Mutating a minibinder against a DUF2750 domain-containing protein from Xanthomonadaceae

Target sequence (possibly one domain of the full protein): MRNDLPPETPAAAQARAEAVAEWLDAAAFESLLDLDARQGRSLEQCLQSGVVFAVWVPESHAFLFPQWQLDSAGRPSIALSAVLALLRGEYGVSGGERTSGWEELEWLIAPHARLHGSSPSQMLILAPTLVLEAARQDFSSWSADARW

Starting binder, 94 residues: GLEELEELIDELQEEVRENAREGRLEDIFFYFYLRVMDRVSAGELSLEEQQLIRKAFIFIRKEARSNPGSEEAYEFAERGIEFIRRIIRKAKER

The two are predicted to dock like this:
């Protein structure tokens, strides 16, 4: 659709740009990532398995990586892979394929009542078990059929 | 307040109707989800109401991804937005 249609609205484009404005490219992020957390995997393998998180930016033909997933030692949050697994199960197609990341990002940066108005991204390192519980509550099966 | 939230939901519904046949629901929802959840978290809704609104967005997003560009995904979005509107109206009545 994006090839045959007008660009997204200026407001939507601005929201996406603001969301990733200070994020890191792969090289910069890899320089911060703890070697033990990689367990001998490439950054691409870590991304595919959910050890780290990024979004795909089509205009740049590149992934951008948020620093907020890492603690001060460069370790991803202990909750990150479990949270991503829940998000991908809900947003991804069958087979657990990696998404572009934007759907996951939308949840990660929005304020959350179970986090007292903080976003999951703000709490991912500080309170990982609370973030994981919020994700479990949001992504527990209601029903495949909406009941509206 | 809740009036601003209701106006935002009306705006979202208009965008969905305008863009449904073009298969762009995921682009619409990123922008609106953030704005809606900012208003939802501002404290006039109960925790249960906030959760219901959040889950409605999640469910709409799931259908849009599973059935891109389909009439079914559009219909789900319409019903989910109306469900959100009903929650807001009920909250305004108390």
């Amino acid at each position: 659709m994006r090839n045959d249609l007008p660009p997204e609205t200026p407001a939507a484009a601005q929201a996406r740009a603001e969301a990733v404005a200070e994020w890191l490219d792969a090289a910069a992020f890899e320089s911060l990532l703890d070697l033990d957390a990689r367990q001998g995997r490439s950054l691409e393998q870590c991304l595919q398995s959910g050890v780290v998180f990024a979004v795909w930016v089509p205009e740049s033909h590149a992934f951008l990586f948020p620093q907020w997933q890492l603690d001060s030692a460069g370790r991803p949050s202990i909750a990150l892979s479990a949270v991503l697994a829940l998000l991908r199960g809900e947003y991804g197609v069958s087979g657990g394929e990696r998404t572009s990341g934007w759907e996951e990002l939308e949840w990660l940066i929005a304020p959350h009542a179970r986090l007292h108005g903080s976003s999951p991204s703000q709490m991912l390192i500080l309170a990982p078990t609370l973030v994981l519980e919020a994700a479990r509550q949001d992504f527990s099966s209601w029903s495949a059929d909406a009941r509206w | 307040g809740l009036e601003e939230l209701e106006e935002l939901i009306d705006e979202l519904q208009e965008e969905v109707r305008e863009n449904a046949r073009e298969g762009r629901l995921e682009d619409i929802f990123f922008y609106f989800y953030l704005r809606v959840m900012d208003r939802v978290s501002a404290g006039e809704l109960s925790l249960e109401e906030q959760q219901l609104i959040r889950k409605a967005f999640i469910f709409i997003r799931k259908e849009a991804r599973s059935n891109p560009g389909s009439e079914e995904a559009y219909e789900f979005a319409e019903r989910g937005i109306e469900f959100i509107r009903r929650i807001i109206r009920k909250a305004k009545e108390r």

The site combines an N-terminal patch around target R16, an acidic region with target E90, E103 and E106, a largely nonpolar stretch from target I109 to A113, and a C-terminal segment from target Q137 to W148. The binder meets it mainly through helices 2 and 3, with helix 4 beside the target's tail. Every structure and binding effect here is a computer prediction, not a measurement. Each round mutates the working design, meaning the best so far, and residues belong to the binder unless marked as the target's.

1. F76Y, in helix 4, is predicted to weaken binding. F76 rests against target A146, whereas the tyrosine lies against target W148. Meanwhile F59 loses that tryptophan, R54 loses its packing with target D138, and R24 leaves target L5. The added hydroxyl may rearrange the aromatic cluster at its neighbours' expense. The starting sequence remains the working design.

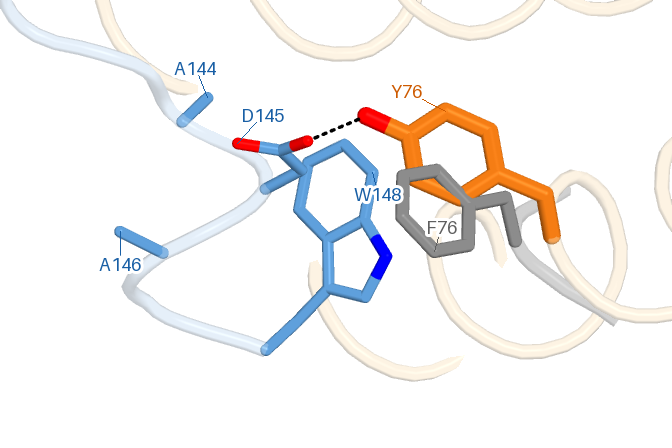
F76Y near target A146 and W148, with the old side chain in gray, the new one in orange and target residues in blue. In every panel, a dashed line is a polar contact in that particular model; the text counts only contacts that most of the models share.

2. I58S, in helix 3, gives a large predicted loss and is discarded. The isoleucine sits against target D138 and F139, and the serine variant cannot be placed reliably on the target. A small polar side chain probably cannot replace the hydrophobic bulk next to that aromatic ring.

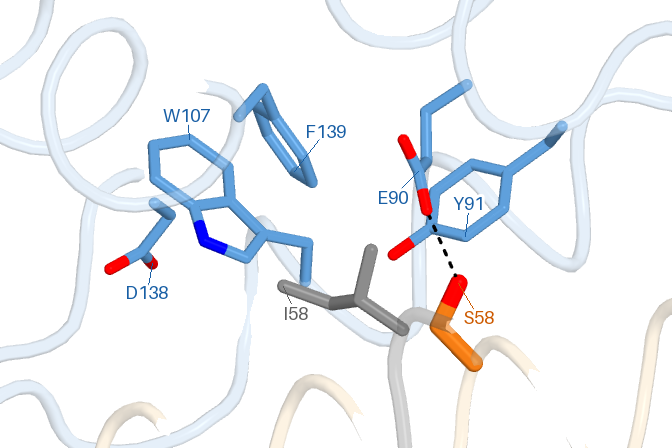
I58S among target E90, Y91, W107, D138 and F139.

3. D38E, in helix 2, leaves predicted affinity about where it was. The aspartate only grazes target P111, and an extra methylene lets glutamate settle against it, while R24 loses target L5. A new contact need not improve a design, and D38 stays.

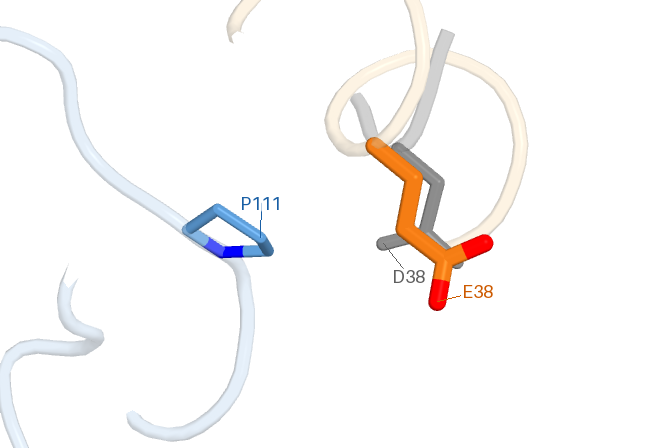
D38E beside target P111.

4. K62L, in helix 3, ranks far lower and is dropped. The lysine lies along target E90 and forms a salt bridge with it. With leucine the binding geometry is uncertain, so there are no new contacts to trust. The likely problem is that a hydrocarbon offers the carboxylate neither a charge nor a hydrogen bond.

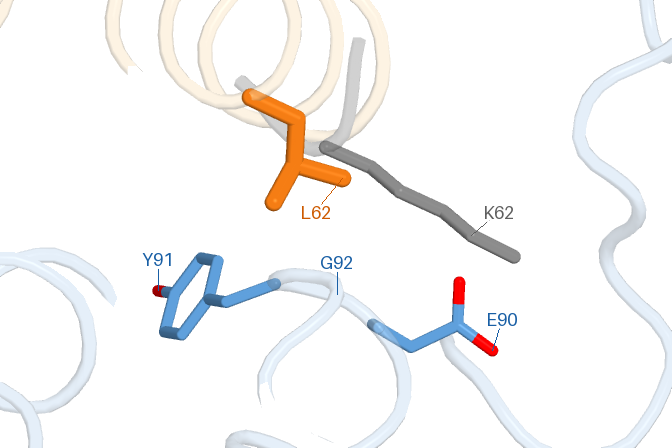
K62L with target E90, Y91 and G92.

5. With D27Q, in helix 2, predicted affinity decreases sharply. D27 forms a salt bridge with target R16 but also sits near the like charge of target E8. Neutral glutamine would remove both the attraction and the repulsion, and the variant yields no dependable model of the complex. This suggests that the bridge is worth more than the repulsion costs, and D27 is retained.

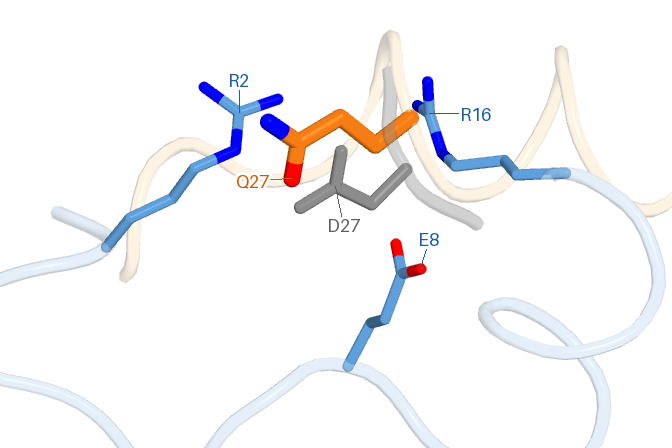
D27Q laid onto the earlier design's pose, with target R2, E8 and R16.

6. K55G and F59L in helix 3, together with R79Y in helix 4, are predicted to be harmful. K55 hydrogen-bonds to the backbone of target Q137 and touches target D138, while glycine keeps no stable contact. L59 holds target W148 but gives up target A146, and Y79 meets the tryptophan as arginine did. Elsewhere, R61 gains packing with target E106 and R24 loses target L5. Glycine could also destabilize the helix, but the blame cannot be assigned to one mutation. None is kept.

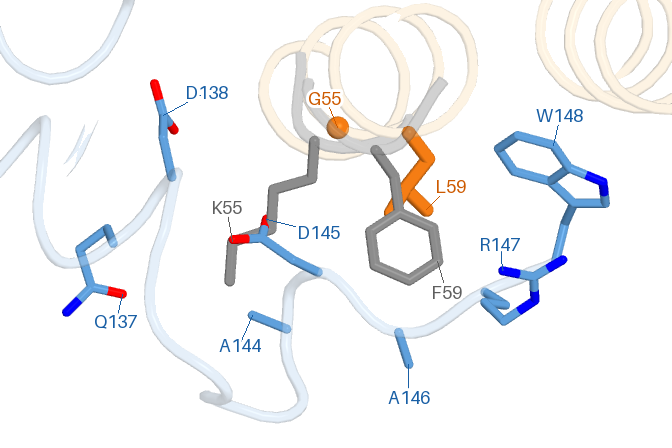
F59L and K55G with target Q137, D138 and A144 through W148.

7. K62T is predicted to weaken binding greatly, so the working design is unchanged. The lysine's salt bridge to target E90 is again removed, and the binder's placement is again unreliable. Threonine's hydroxyl seems no substitute, perhaps because the side chain is short, uncharged and less suited to a helix.

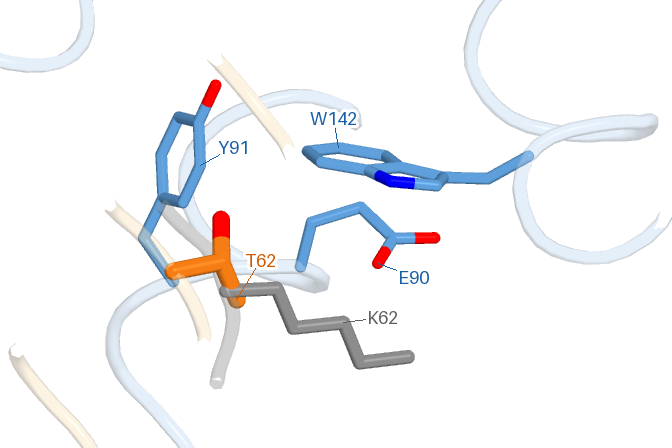
K62T with target E90, Y91 and W142.

8. F59K ranks higher and becomes part of the working design. Phenylalanine lies against target A146 and W148. Lysine keeps the alanine contact, reaches target W142 and forms a salt bridge with target E90. I58 also gains packing with target E90, and R65 with target E103, although R24 loses target L5 and K55 loses its bond to target Q137. Lysine plausibly suits this spot because it combines a long aliphatic stem with a charged tip near an acidic surface.

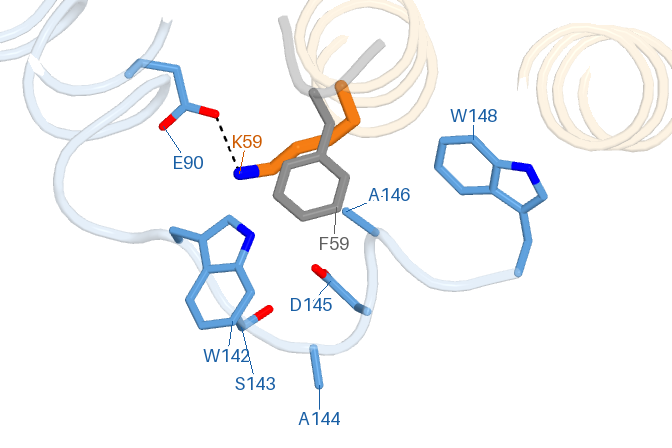
F59K with target E90, W142, A146 and W148.

9. F29H and S41I in helix 2, combined with R61Y in helix 3, produce a predicted loss and are set aside. Positions 29 and 41 hardly reach the target beforehand. Now H29 hydrogen-bonds to target E106, and I41 covers target P111, H112 and A113. Y61 stays against target Y91 and E103 and hydrogen-bonds to the latter. It avoids the arginine's proximity to target R16 but forfeits the salt bridge to target E106. L52 and F83 gain contacts on the target's tail, while F30 loses target L105 and a backbone hydrogen bond to target E106. The missing bridge may outweigh the additions, though R61Y is not tested alone.

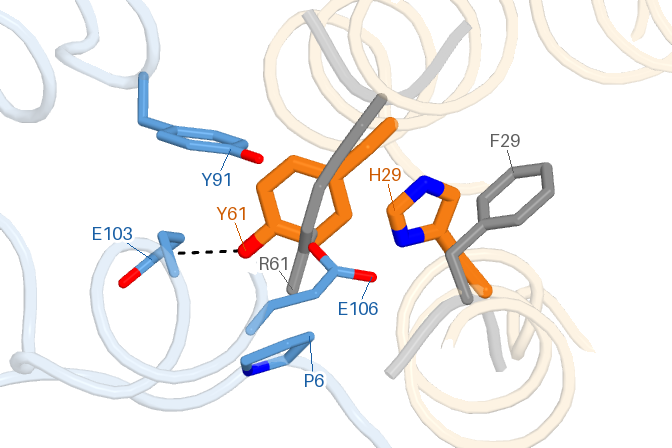
R61Y and F29H with target P6, Y91, E103 and E106.

10. K62M ranks far below the working design and is rejected. In this background K62 touches target E90 without a modelled salt bridge, yet the methionine variant still has no trustworthy binding geometry. Methionine is close to lysine in length and flexibility, so together with leucine and threonine it points to the positive charge as the probable requirement.

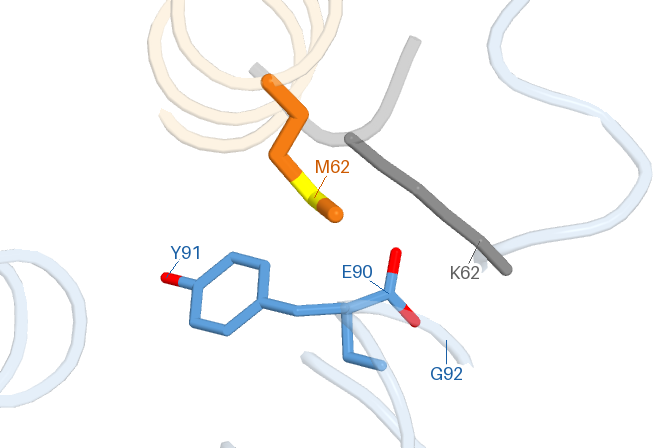
K62M beside target E90, Y91 and G92.

11. E18R in helix 1, F29L and F76Y are made together, and predicted affinity increases. All three are carried forward. Position 18 has no lasting contact with the target before or after, and position 29 only brushes target E106 either way. F76 already lies against target W148 in this background, and Y76 adds a backbone hydrogen bond with it. R24 and K55 gain hydrogen bonds to the backbones of target P7 and Q137 respectively, and L52 meets target A146. F30 loses target L105 and its bond to target E106, and Y31 loses target A12. This round alone cannot say which mutation matters.

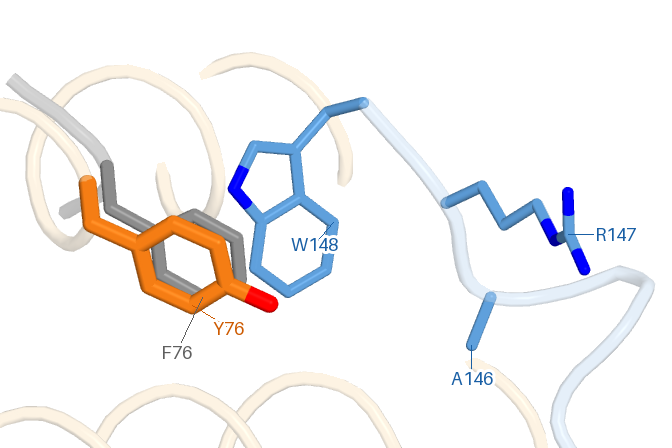
F76Y with target A146, R147 and W148.

12. The reversion Y76F is predicted to be harmless, ranking about the same, and the working design keeps Y76. Phenylalanine still rests against target W148 without the hydrogen bond, and L34 picks up target E106. The previous gain therefore probably comes from E18R, F29L or both, although their own contacts do not explain it.

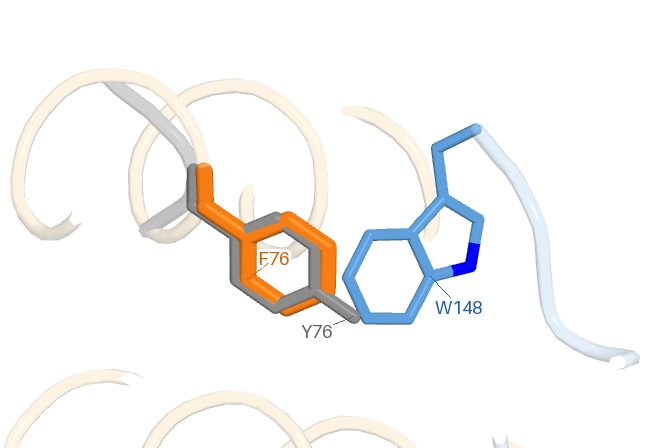
Y76F next to target W148.

13. E26D, in helix 2, is predicted to strengthen binding and is adopted. The glutamate sits close to another acid, target E103. The shorter aspartate instead engages target R16 through a salt bridge and a backbone hydrogen bond. Net charge is unchanged, so the benefit seems to come from moving the carboxylate away from a repulsive neighbour and toward an attractive one.

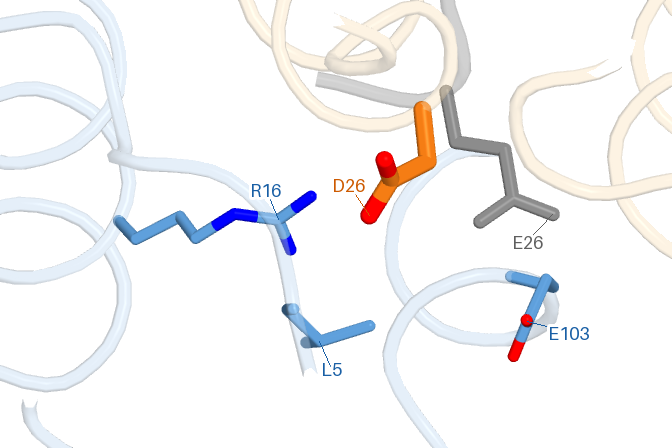
E26D with target L5, R16 and E103.

14. M37L, in helix 2, brings a large predicted loss and is not kept. Both side chains contact target A110. S41 gains contact with target P111 and R54 hydrogen-bonds to that proline's backbone, while R65 loses target T99. These shifts do not account for so large a drop. Branched leucine may simply fit less well than flexible methionine.

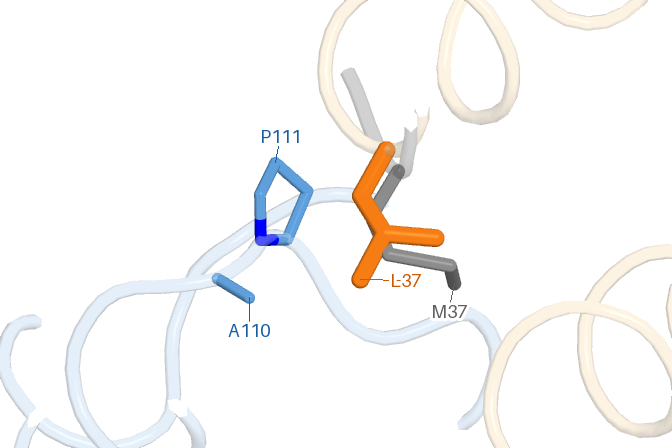
M37L beside target A110 and P111.

15. G23Y, in the loop before helix 2, ranks lower, so glycine stays. G23 scarcely reaches target P6, whereas tyrosine spreads over target P7, E8 and T9. R61 gains packing with target E106, but K62 loses target Y91 and R65 loses target T99. The loop may need glycine's conformational freedom, or the new ring may shift helix 3 slightly on the target.

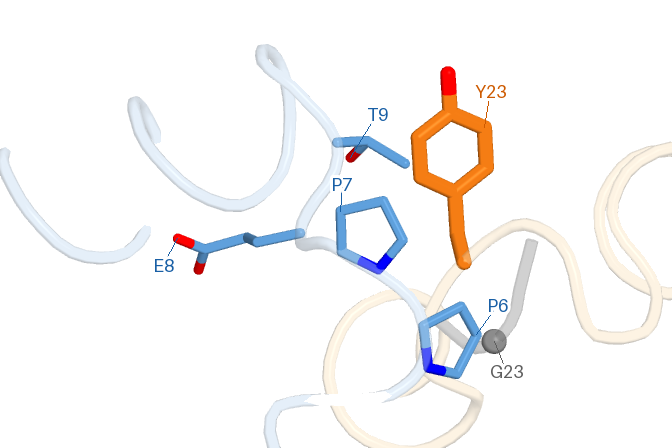
G23Y along target P6, P7, E8 and T9.

The best design overall is the one from round 13. It carries E18R, E26D, F29L, F59K and F76Y, ranks far higher than the start, and has a confidently predicted interface.

Final sequence: GLEELEELIDELQEEVRRNAREGRLDDILFYFYLRVMDRVSAGELSLEEQQLIRKAFIKIRKEARSNPGSEEAYEYAERGIEFIRRIIRKAKER

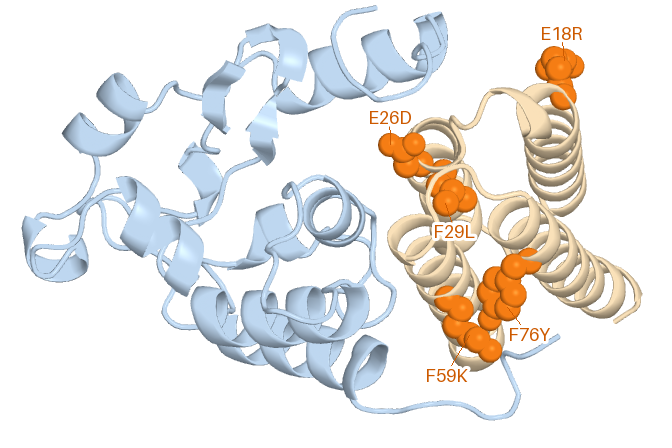
The whole final complex, with the target in pale blue, the binder in pale orange and the side chains that differ from the start as orange spheres.

Against this target, the predictions favor a basic face on helix 3. K62 pairs with target E90, R61 with target E106 and R65 with target E103, with the strongest evidence for lysine at 62. Early in helix 2 they favor short acids, D26 and D27, directed at target R16. They also favor hydrophobic bulk at 58, against target Y91 and F139, and methionine over leucine at 37, against target A110.

At the target's tail, lysine is preferred to phenylalanine at 59. In the final model it contacts target A146 and W148, and its earlier salt bridge is absent. In that background, phenylalanine and tyrosine serve about equally at 76. F30, Y33 and L34 on helix 2, R54 against target D138, and F83 against target W148 also carry the modelled interface, but none is tested by mutation.

The predictions argue against neutralizing 27 or 62, making 58 small and polar, or putting a bulky ring at 23. Less certainly, they argue against replacing K55 or R61, which are changed only alongside other residues. They favor well-placed complementary charges over simply adding contact surface.